Tuning a minibinder against a Sphingopyxis DUF2312 protein

The starting design is a 69-residue minibinder that lays two helices against a DUF2312 domain-containing protein from Sphingopyxis. Its first helix mixes hydrogen bonds with nonpolar contacts, while its second runs a long, mostly hydrophobic face along the target's helices.

Target sequence: MTVEEEMKERALAEFDRLVEEKETETRLLLAAQGRSREEIDIYIAACLDNLAKQRADIGQLVSTEIKRAGVPLDYPAKATAHDFH

Starting binder sequence: PLTIKEISDIAYEKSKETLENLDEDEEDEDDDDDDDGVDAIFRRIIRRIKAAITLYFSLLVLLVLANNA

Predicted structure:
């Protein structure tokens, strides 16, 4: 697994975690404003396409940032060491 | 009045701008010249992701409330 592949996998996993947390928070906020569960479900469902687009944008962002940092995209992820200041 | 789809699209566009702009180095660049760059790149990406998601959902809620349903 390359650095690019590992970084994408980790970034997308963190994205999925954060989306779940924010979805829960958003449902609570909308319910506190008096919206029904059915309406809240519709709002969250409407977000899914754009969240998938954002997920894809993150994959592109990872590739772009690795190139900007000058790290070859094919570097083995296991060889990376960064334990000094 | 905006439809749900229009609200979601507006929030997505703003969150995408945040994904690009939050890289104004609030995180700090002390790692950009000295290490492998991998951990620093990942931390920066994670901060961008967190900010973009937070903005996306915050705008969604605000626009829904402003649309007064």
């Amino acid at each position: 697994m390359t650095v690019e592949e590992e970084m994408k996998e980790r970034a997308l996993a963190e994205f999925d975690r954060l989306v779940e947390e924010k979805e829960t928070e958003t449902r609570l906020l909308l319910a506190a404003q008096g919206r029904s569960r059915e309406e809240i479900d519709i709002y969250i469902a409407a977000c899914l396409d754009n969240l998938a687009k954002q997920r894809a944008d993150i994959g592109q962002l990872v590739s772009t940032e690795i190139k900007r940092a000058g790290v070859p995209l094919d570097y083995p992820a296991k060889a990376t060491a960064h334990d000094f200041h | 009045p905006l439809t749900i789809k229009e609200i979601s699209d507006i929030a997505y566009e703003k969150s995408k701008e945040t994904l690009e702009n939050l890289d104004e180095d609030e995180e700090d660049e002390d790692d950009d010249d000295d290490d492998d760059g991998v951990d620093a790149i990942f931390r920066r990406i994670i901060r961008r992701i967190k900010a973009a998601i937070t903005l996306y959902f915050s705008l969604l809620v605000l626009l829904v409330l402003a649309n007064n349903a």

Every structure here is modelled, and every binding outcome is a prediction, not a measurement. Each variant replaces residues of the binder in the best design so far and is compared with that design.

Q: Do proline in place of Ile4 and leucine in place of Val38 affect binding?

A: They seem to: predicted binding improves. Pro4 keeps the contact with the target's Tyr43 and trades its Ala46 for Ile42. Leu38 stays against target Val3 and meets His82 instead of Met7 and Thr80. Proline often suits the start of a helix, and leucine reaches farther than valine, but neither can be credited separately. Both are carried forward.

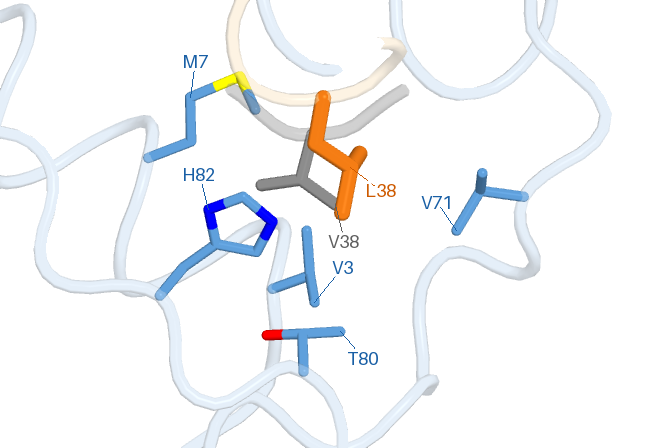
Leucine (orange) in place of Val38 (gray), with target Val3, Met7, Val71, Thr80 and His82 in blue. Only one of the repeated predictions is pictured each time, with dashes for its possible hydrogen bonds; the text follows the consensus of the predictions, so the two can differ.

Q: What does alanine in place of Val64 do to affinity?

A: It leaves predicted affinity about the same. The smaller side chain loses the target's Leu30 but keeps Tyr43, and its backbone forms a hydrogen bond with target Arg35. New hydrogen bonds to target Gln33 nearby may help offset the lost packing. Val64 stays.

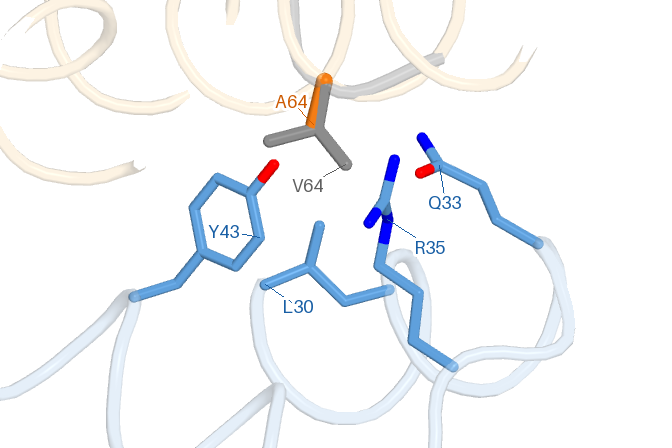
Alanine in place of Val64, with target Leu30, Gln33, Arg35 and Tyr43.

Q: Is alanine in place of Ile49 a gain-of-affinity replacement?

A: Yes, predicted affinity improves. Isoleucine rests against the target's Ala11, Phe15 and Ile58, whereas alanine only grazes that area. Lost hydrophobic contact usually carries a cost, so the local contacts don't explain the gain. Perhaps less bulk lets the helix settle, since binder Ile46 now reaches target Ala11. Ala49 is carried forward.

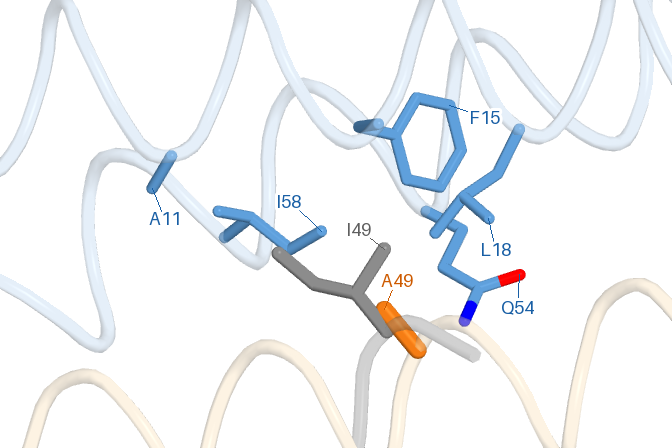
Alanine in place of Ile49, with target Ala11, Phe15, Leu18, Gln54 and Ile58.

Q: Should I be worried or hopeful about valine in place of Lys5 and tryptophan in place of Ile45?

A: Worried: binding is predicted to worsen greatly. Position 5 hardly meets the target's Ala46 with either side chain. Ile45 sits on target Leu61 and Val62, but tryptophan leaves them for Ala11, Phe15 and Ile58, and binder Ile46 loses its contact with that alanine. The ring may be too large for the original site, though its effect isn't isolated. Neither replacement is kept.

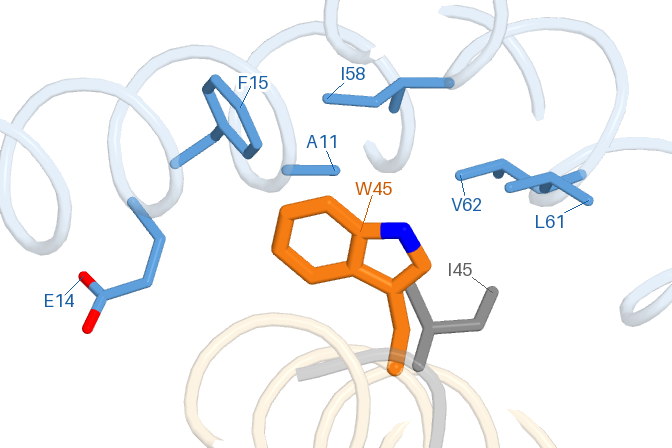
Tryptophan in place of Ile45, with target Ala11, Phe15, Ile58, Leu61 and Val62.

Q: With tyrosine in place of Ile7 and glutamine in place of Asp39, is binding tightened or loosened?

A: Seemingly neither, in the model. Tyr7 leans on the target's Tyr43 just as isoleucine does. Gln39 gives up aspartate's hydrogen bond to target His82 for one to the backbone of target His85, which looks like an even exchange along the target's tail. The best design so far stands.

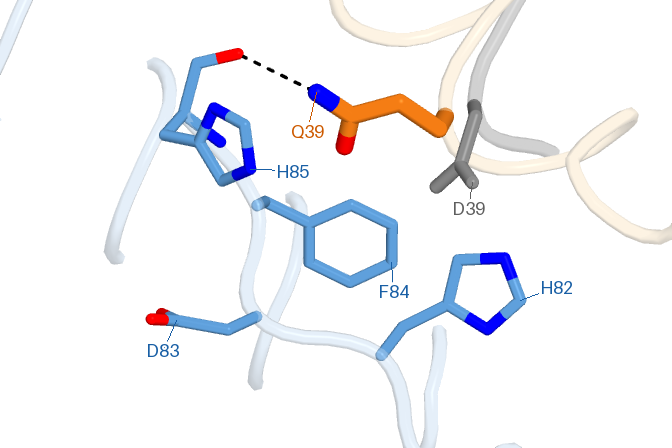
Glutamine in place of Asp39, with target His82, Asp83, Phe84 and His85.

Q: Do leucine in place of Phe57 and valine in place of Leu60 disrupt association with the target?

A: No, association is predicted to improve. Leu57 keeps the target's Lys22 and Cys47 while letting go of Thr26 and Leu51, and Val60 keeps target Cys47 but loses Tyr43. Meanwhile, binder Ser8 regains hydrogen bonds to target Asn50 and the Ala46 backbone. Smaller side chains on the second helix may let the first sit better. The pair is carried forward.

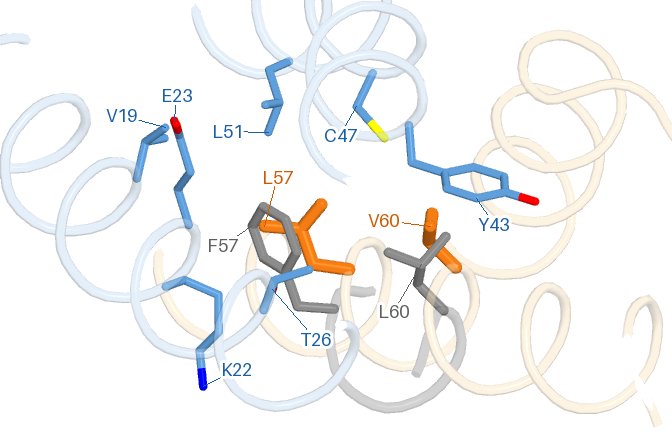
Leucine in place of Phe57 and valine in place of Leu60, with target Lys22, Thr26, Tyr43, Cys47 and Leu51.

Q: Does isoleucine in place of Lys5 affect binding?

A: It seems to: predicted binding weakens. Both residues only brush the target's Ala46, so direct contacts offer no explanation. The cost may be indirect, as binder Ser8 loses contact with target Cys47 and the backbone of binder Ala52 loses its hydrogen bond to target Gln54. Lys5 stays.

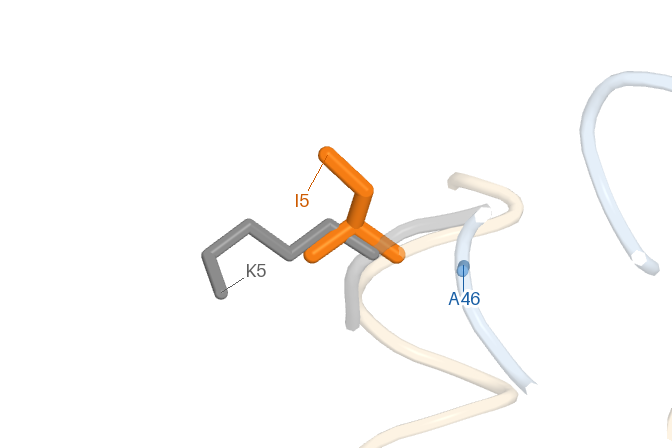
Isoleucine in place of Lys5, with target Ala46.

Q: What does tyrosine in place of Phe42 do to affinity?

A: It leaves computed affinity essentially alone. The ring still lies against the target's Met7, Arg10, Ala11 and Phe84, and now also touches His85. The shared aromatic ring probably does the work, with the added hydroxyl simply tolerated. Phe42 stays.

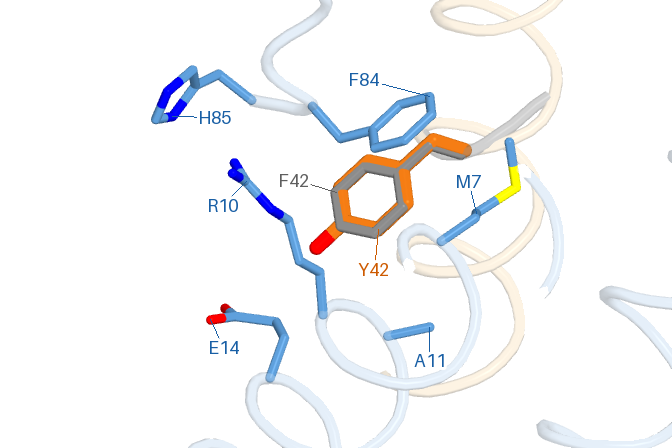
Tyrosine in place of Phe42, with target Met7, Arg10, Ala11, Phe84 and His85.

Q: Is alanine in place of Tyr56 a gain-of-affinity replacement?

A: No, it reduces predicted affinity. Tyrosine covers the target's Cys47, Asn50 and Leu51 and forms a hydrogen bond with that asparagine, while alanine makes no lasting contact. A ring with a polar tip appears well suited to this partly nonpolar, partly polar patch. Tyr56 stays.

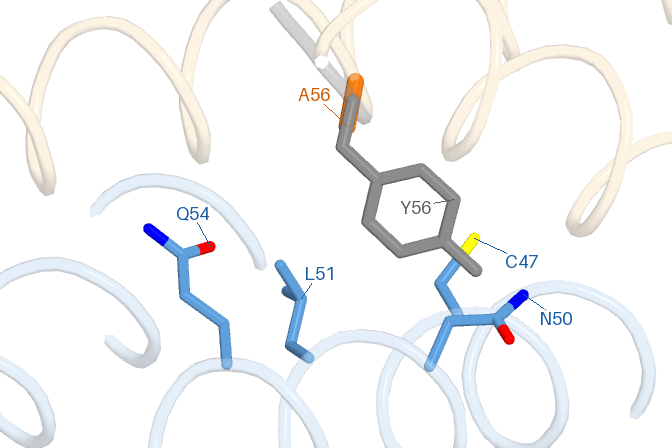
Alanine in place of Tyr56, with target Cys47, Asn50, Leu51 and Gln54.

Q: Should I be worried or hopeful about methionine in place of Tyr12 and isoleucine in place of Tyr56?

A: Worried: predicted binding falls sharply. Tyr12 spans the target's Asn50, Lys53 and Gln54, of which methionine keeps only Asn50. Ile56 merely skims target Leu51 and Gln54, without tyrosine's hydrogen bond. Hydrophobic character alone seems a poor substitute for these broad rings, although the share due to position 12 is uncertain. Both tyrosines stay.

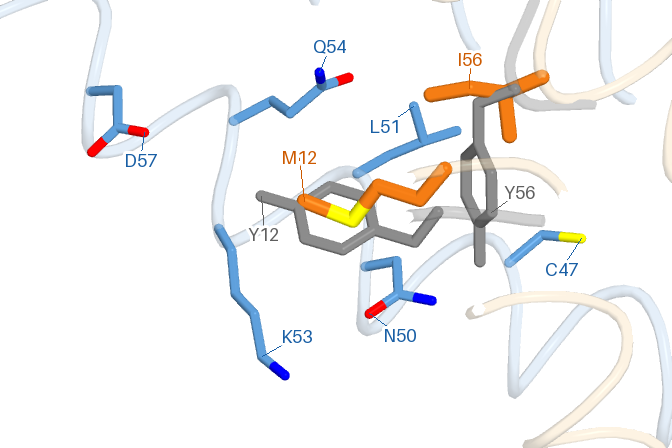
Methionine in place of Tyr12 and isoleucine in place of Tyr56, with target Cys47, Asn50, Leu51, Lys53 and Gln54.

Q: With alanine in place of Asp39 and valine in place of Ile45, is binding tightened or loosened?

A: Neither, by the look of the prediction. Position 39 has little contact with the target's tail either way. Val45 keeps target Leu61 and Val62 but loses Ile58 and Glu65, while binder Arg48 also comes against target Leu61. A smaller branched side chain seems sufficient here. With no gain, neither replacement is kept.

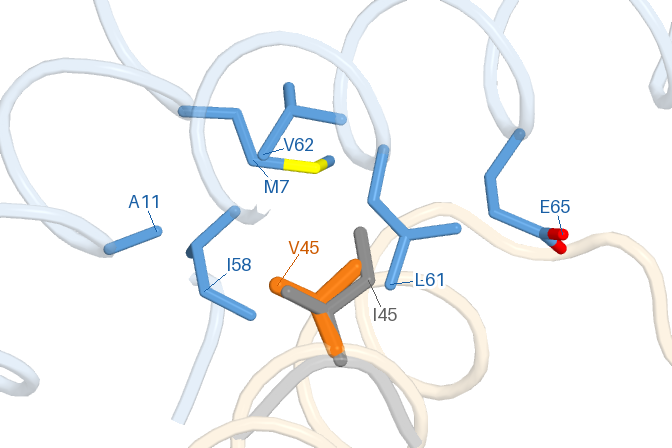
Valine in place of Ile45, with target Ile58, Leu61, Val62 and Glu65.

Q: Does tyrosine in place of Ala52 disrupt association with the target?

A: Yes, association is predicted to weaken. Alanine's backbone hydrogen bond to the target's Gln54 gives way to packing against the same residue, and binder Ala49 shifts from target Ile58 to Phe15. The ring may crowd a place where the helices need to come close. Ala52 stays.

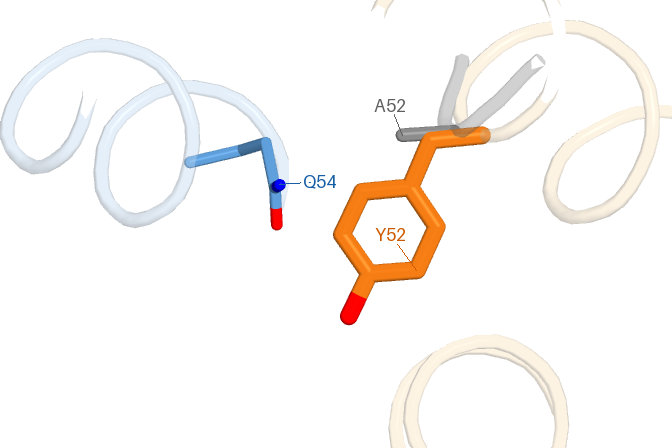
Tyrosine in place of Ala52, with target Gln54.

Q: Do histidine in place of Arg43 and valine in place of Ile45 affect binding?

A: They don't appear to: predicted binding is about the same. His43 rests on the target's His85 and bonds to its backbone, where arginine scarcely makes contact. Val45 again holds target Leu61 and Val62 while losing Ile58 and Glu65. This supports valine being tolerated and suggests that extra contact with the tail buys little. Neither is kept.

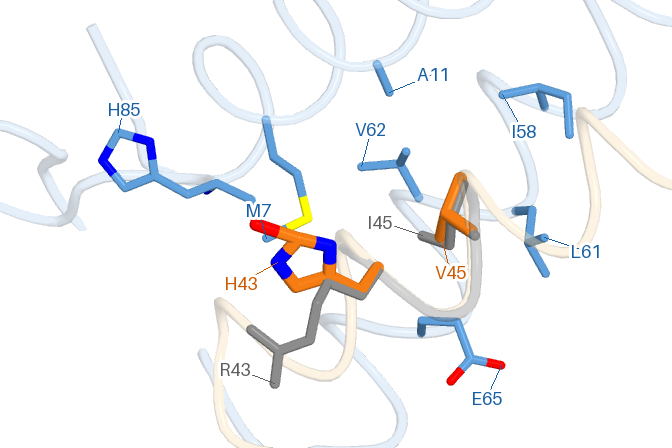
Histidine in place of Arg43 and valine in place of Ile45, with target Ile58, Leu61, Val62, Glu65 and His85.

Q: What do serine in place of Ile41 and tryptophan in place of Ile45 do to affinity?

A: They greatly reduce predicted affinity. Ser41 gains a hydrogen bond to the target's Glu65 but loses the nonpolar contact with its Met7. Trp45 again abandons target Leu61 and Val62, lying against Ala11, Phe15 and Ile58. Contacts also shift at binder Leu38 and distant Tyr12, suggesting a change in how the binder sits. Tryptophan is the likely cause, though it is never tried alone. Both isoleucines stay.

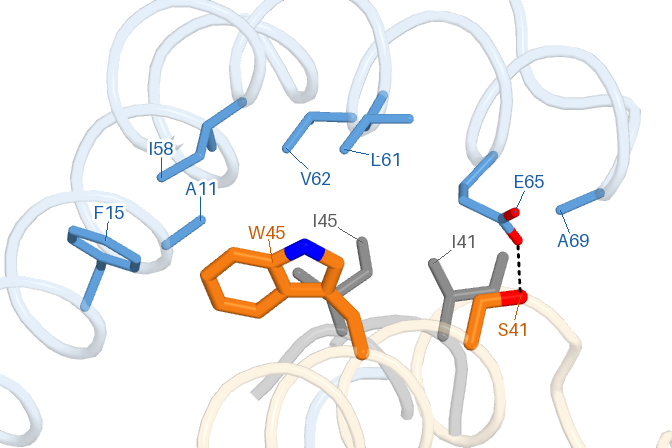
Serine in place of Ile41 and tryptophan in place of Ile45, with target Ala11, Phe15, Ile58, Leu61, Val62 and Glu65.

Q: Is phenylalanine in place of Leu65 a gain-of-affinity replacement?

A: No, predicted affinity is about unchanged. Either side chain rests on the target's Gln33, a polar residue that probably offers a larger hydrophobic group little more to bury. Leu65 stays.

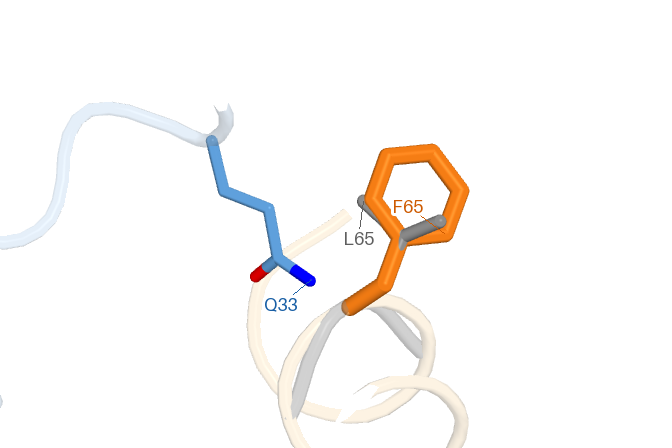
Phenylalanine in place of Leu65, with target Gln33.

Q: Should I be worried or hopeful about asparagine in place of Tyr56?

A: Worried: binding is predicted to worsen. Asparagine can form hydrogen bonds, but here it loses the target's Cys47 and Asn50 and only grazes Leu51 and Gln54. Together with the alanine and isoleucine variants, this suggests that the position needs tyrosine's reach and broad surface. Tyr56 stays.

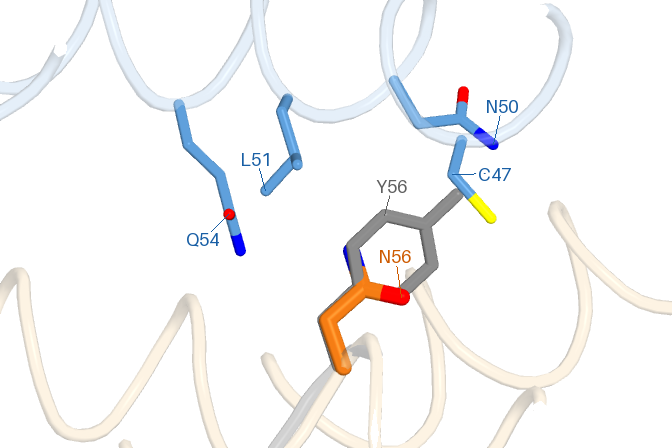
Asparagine in place of Tyr56, with target Cys47, Asn50, Leu51 and Gln54.

Q: With arginine in place of Asp9 and leucine in place of Val64, is binding tightened or loosened?

A: Greatly loosened, according to the prediction. Arg9 loses aspartate's hydrogen bond to the target's Asn50. Leu64 keeps target Leu30, Arg35 and Tyr43 and adds a backbone hydrogen bond to that arginine. A new salt bridge from binder Lys16 to target Asp57 fails to compensate. The contacts point toward position 9 as the problem without proving it. Neither replacement is kept.

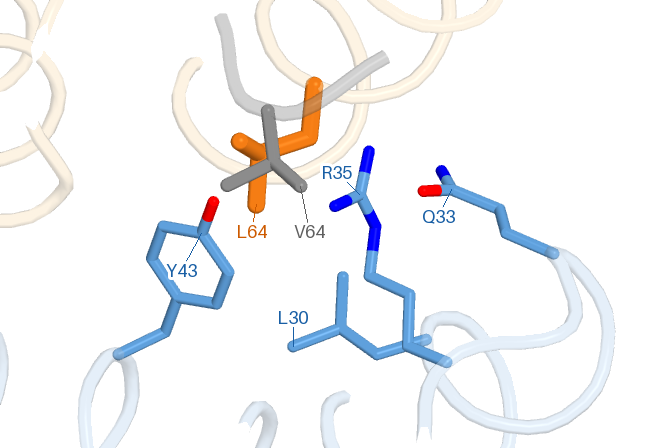
Leucine in place of Val64, with target Leu30, Gln33, Arg35 and Tyr43.

The best design overall has proline in place of Ile4, leucine in place of Val38, alanine in place of Ile49, leucine in place of Phe57 and valine in place of Leu60. It is predicted to bind far better than the starting design, and its interface is modelled with confidence.

Final binder sequence: PLTPKEISDIAYEKSKETLENLDEDEEDEDDDDDDDGLDAIFRRIIRRAKAAITLYLSLVVLLVLANNA

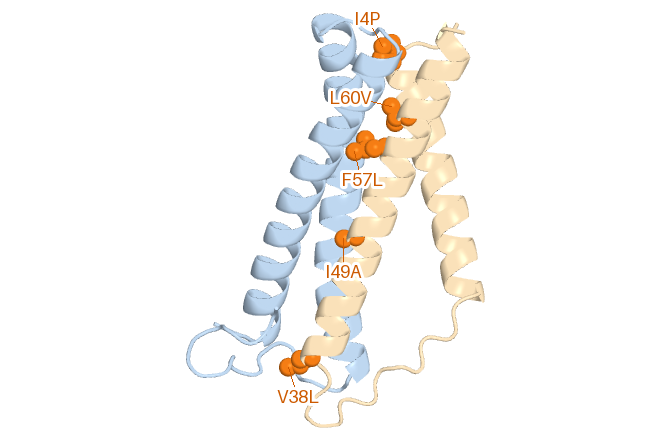
The final complex, with the target in pale blue, the binder in pale orange and the replaced side chains as orange spheres.

For this target, the predictions favor a hydrophobic second helix with carefully limited bulk. Binder position 42 suits an aromatic ring against the target's Met7, Arg10 and Ala11, and position 45 suits isoleucine or valine against its Leu61 and Val62. Alanine is favored at binder positions 49 and 52. Leu57 with Val60, and Pro4 with Leu38, are supported only as pairs.

Around the target's Asn50, the predictions favor keeping binder Tyr56 and, less certainly, Tyr12 and the short hydrogen-bonding side chains of Ser8 and Asp9. Extra contact with the target's His85, or more bulk beside its Gln33, brings no clear predicted gain. The binder replacements to avoid are a smaller side chain at 56, tyrosine at 52, isoleucine at 5 and, judging from paired replacements, tryptophan at 45 and probably arginine at 9.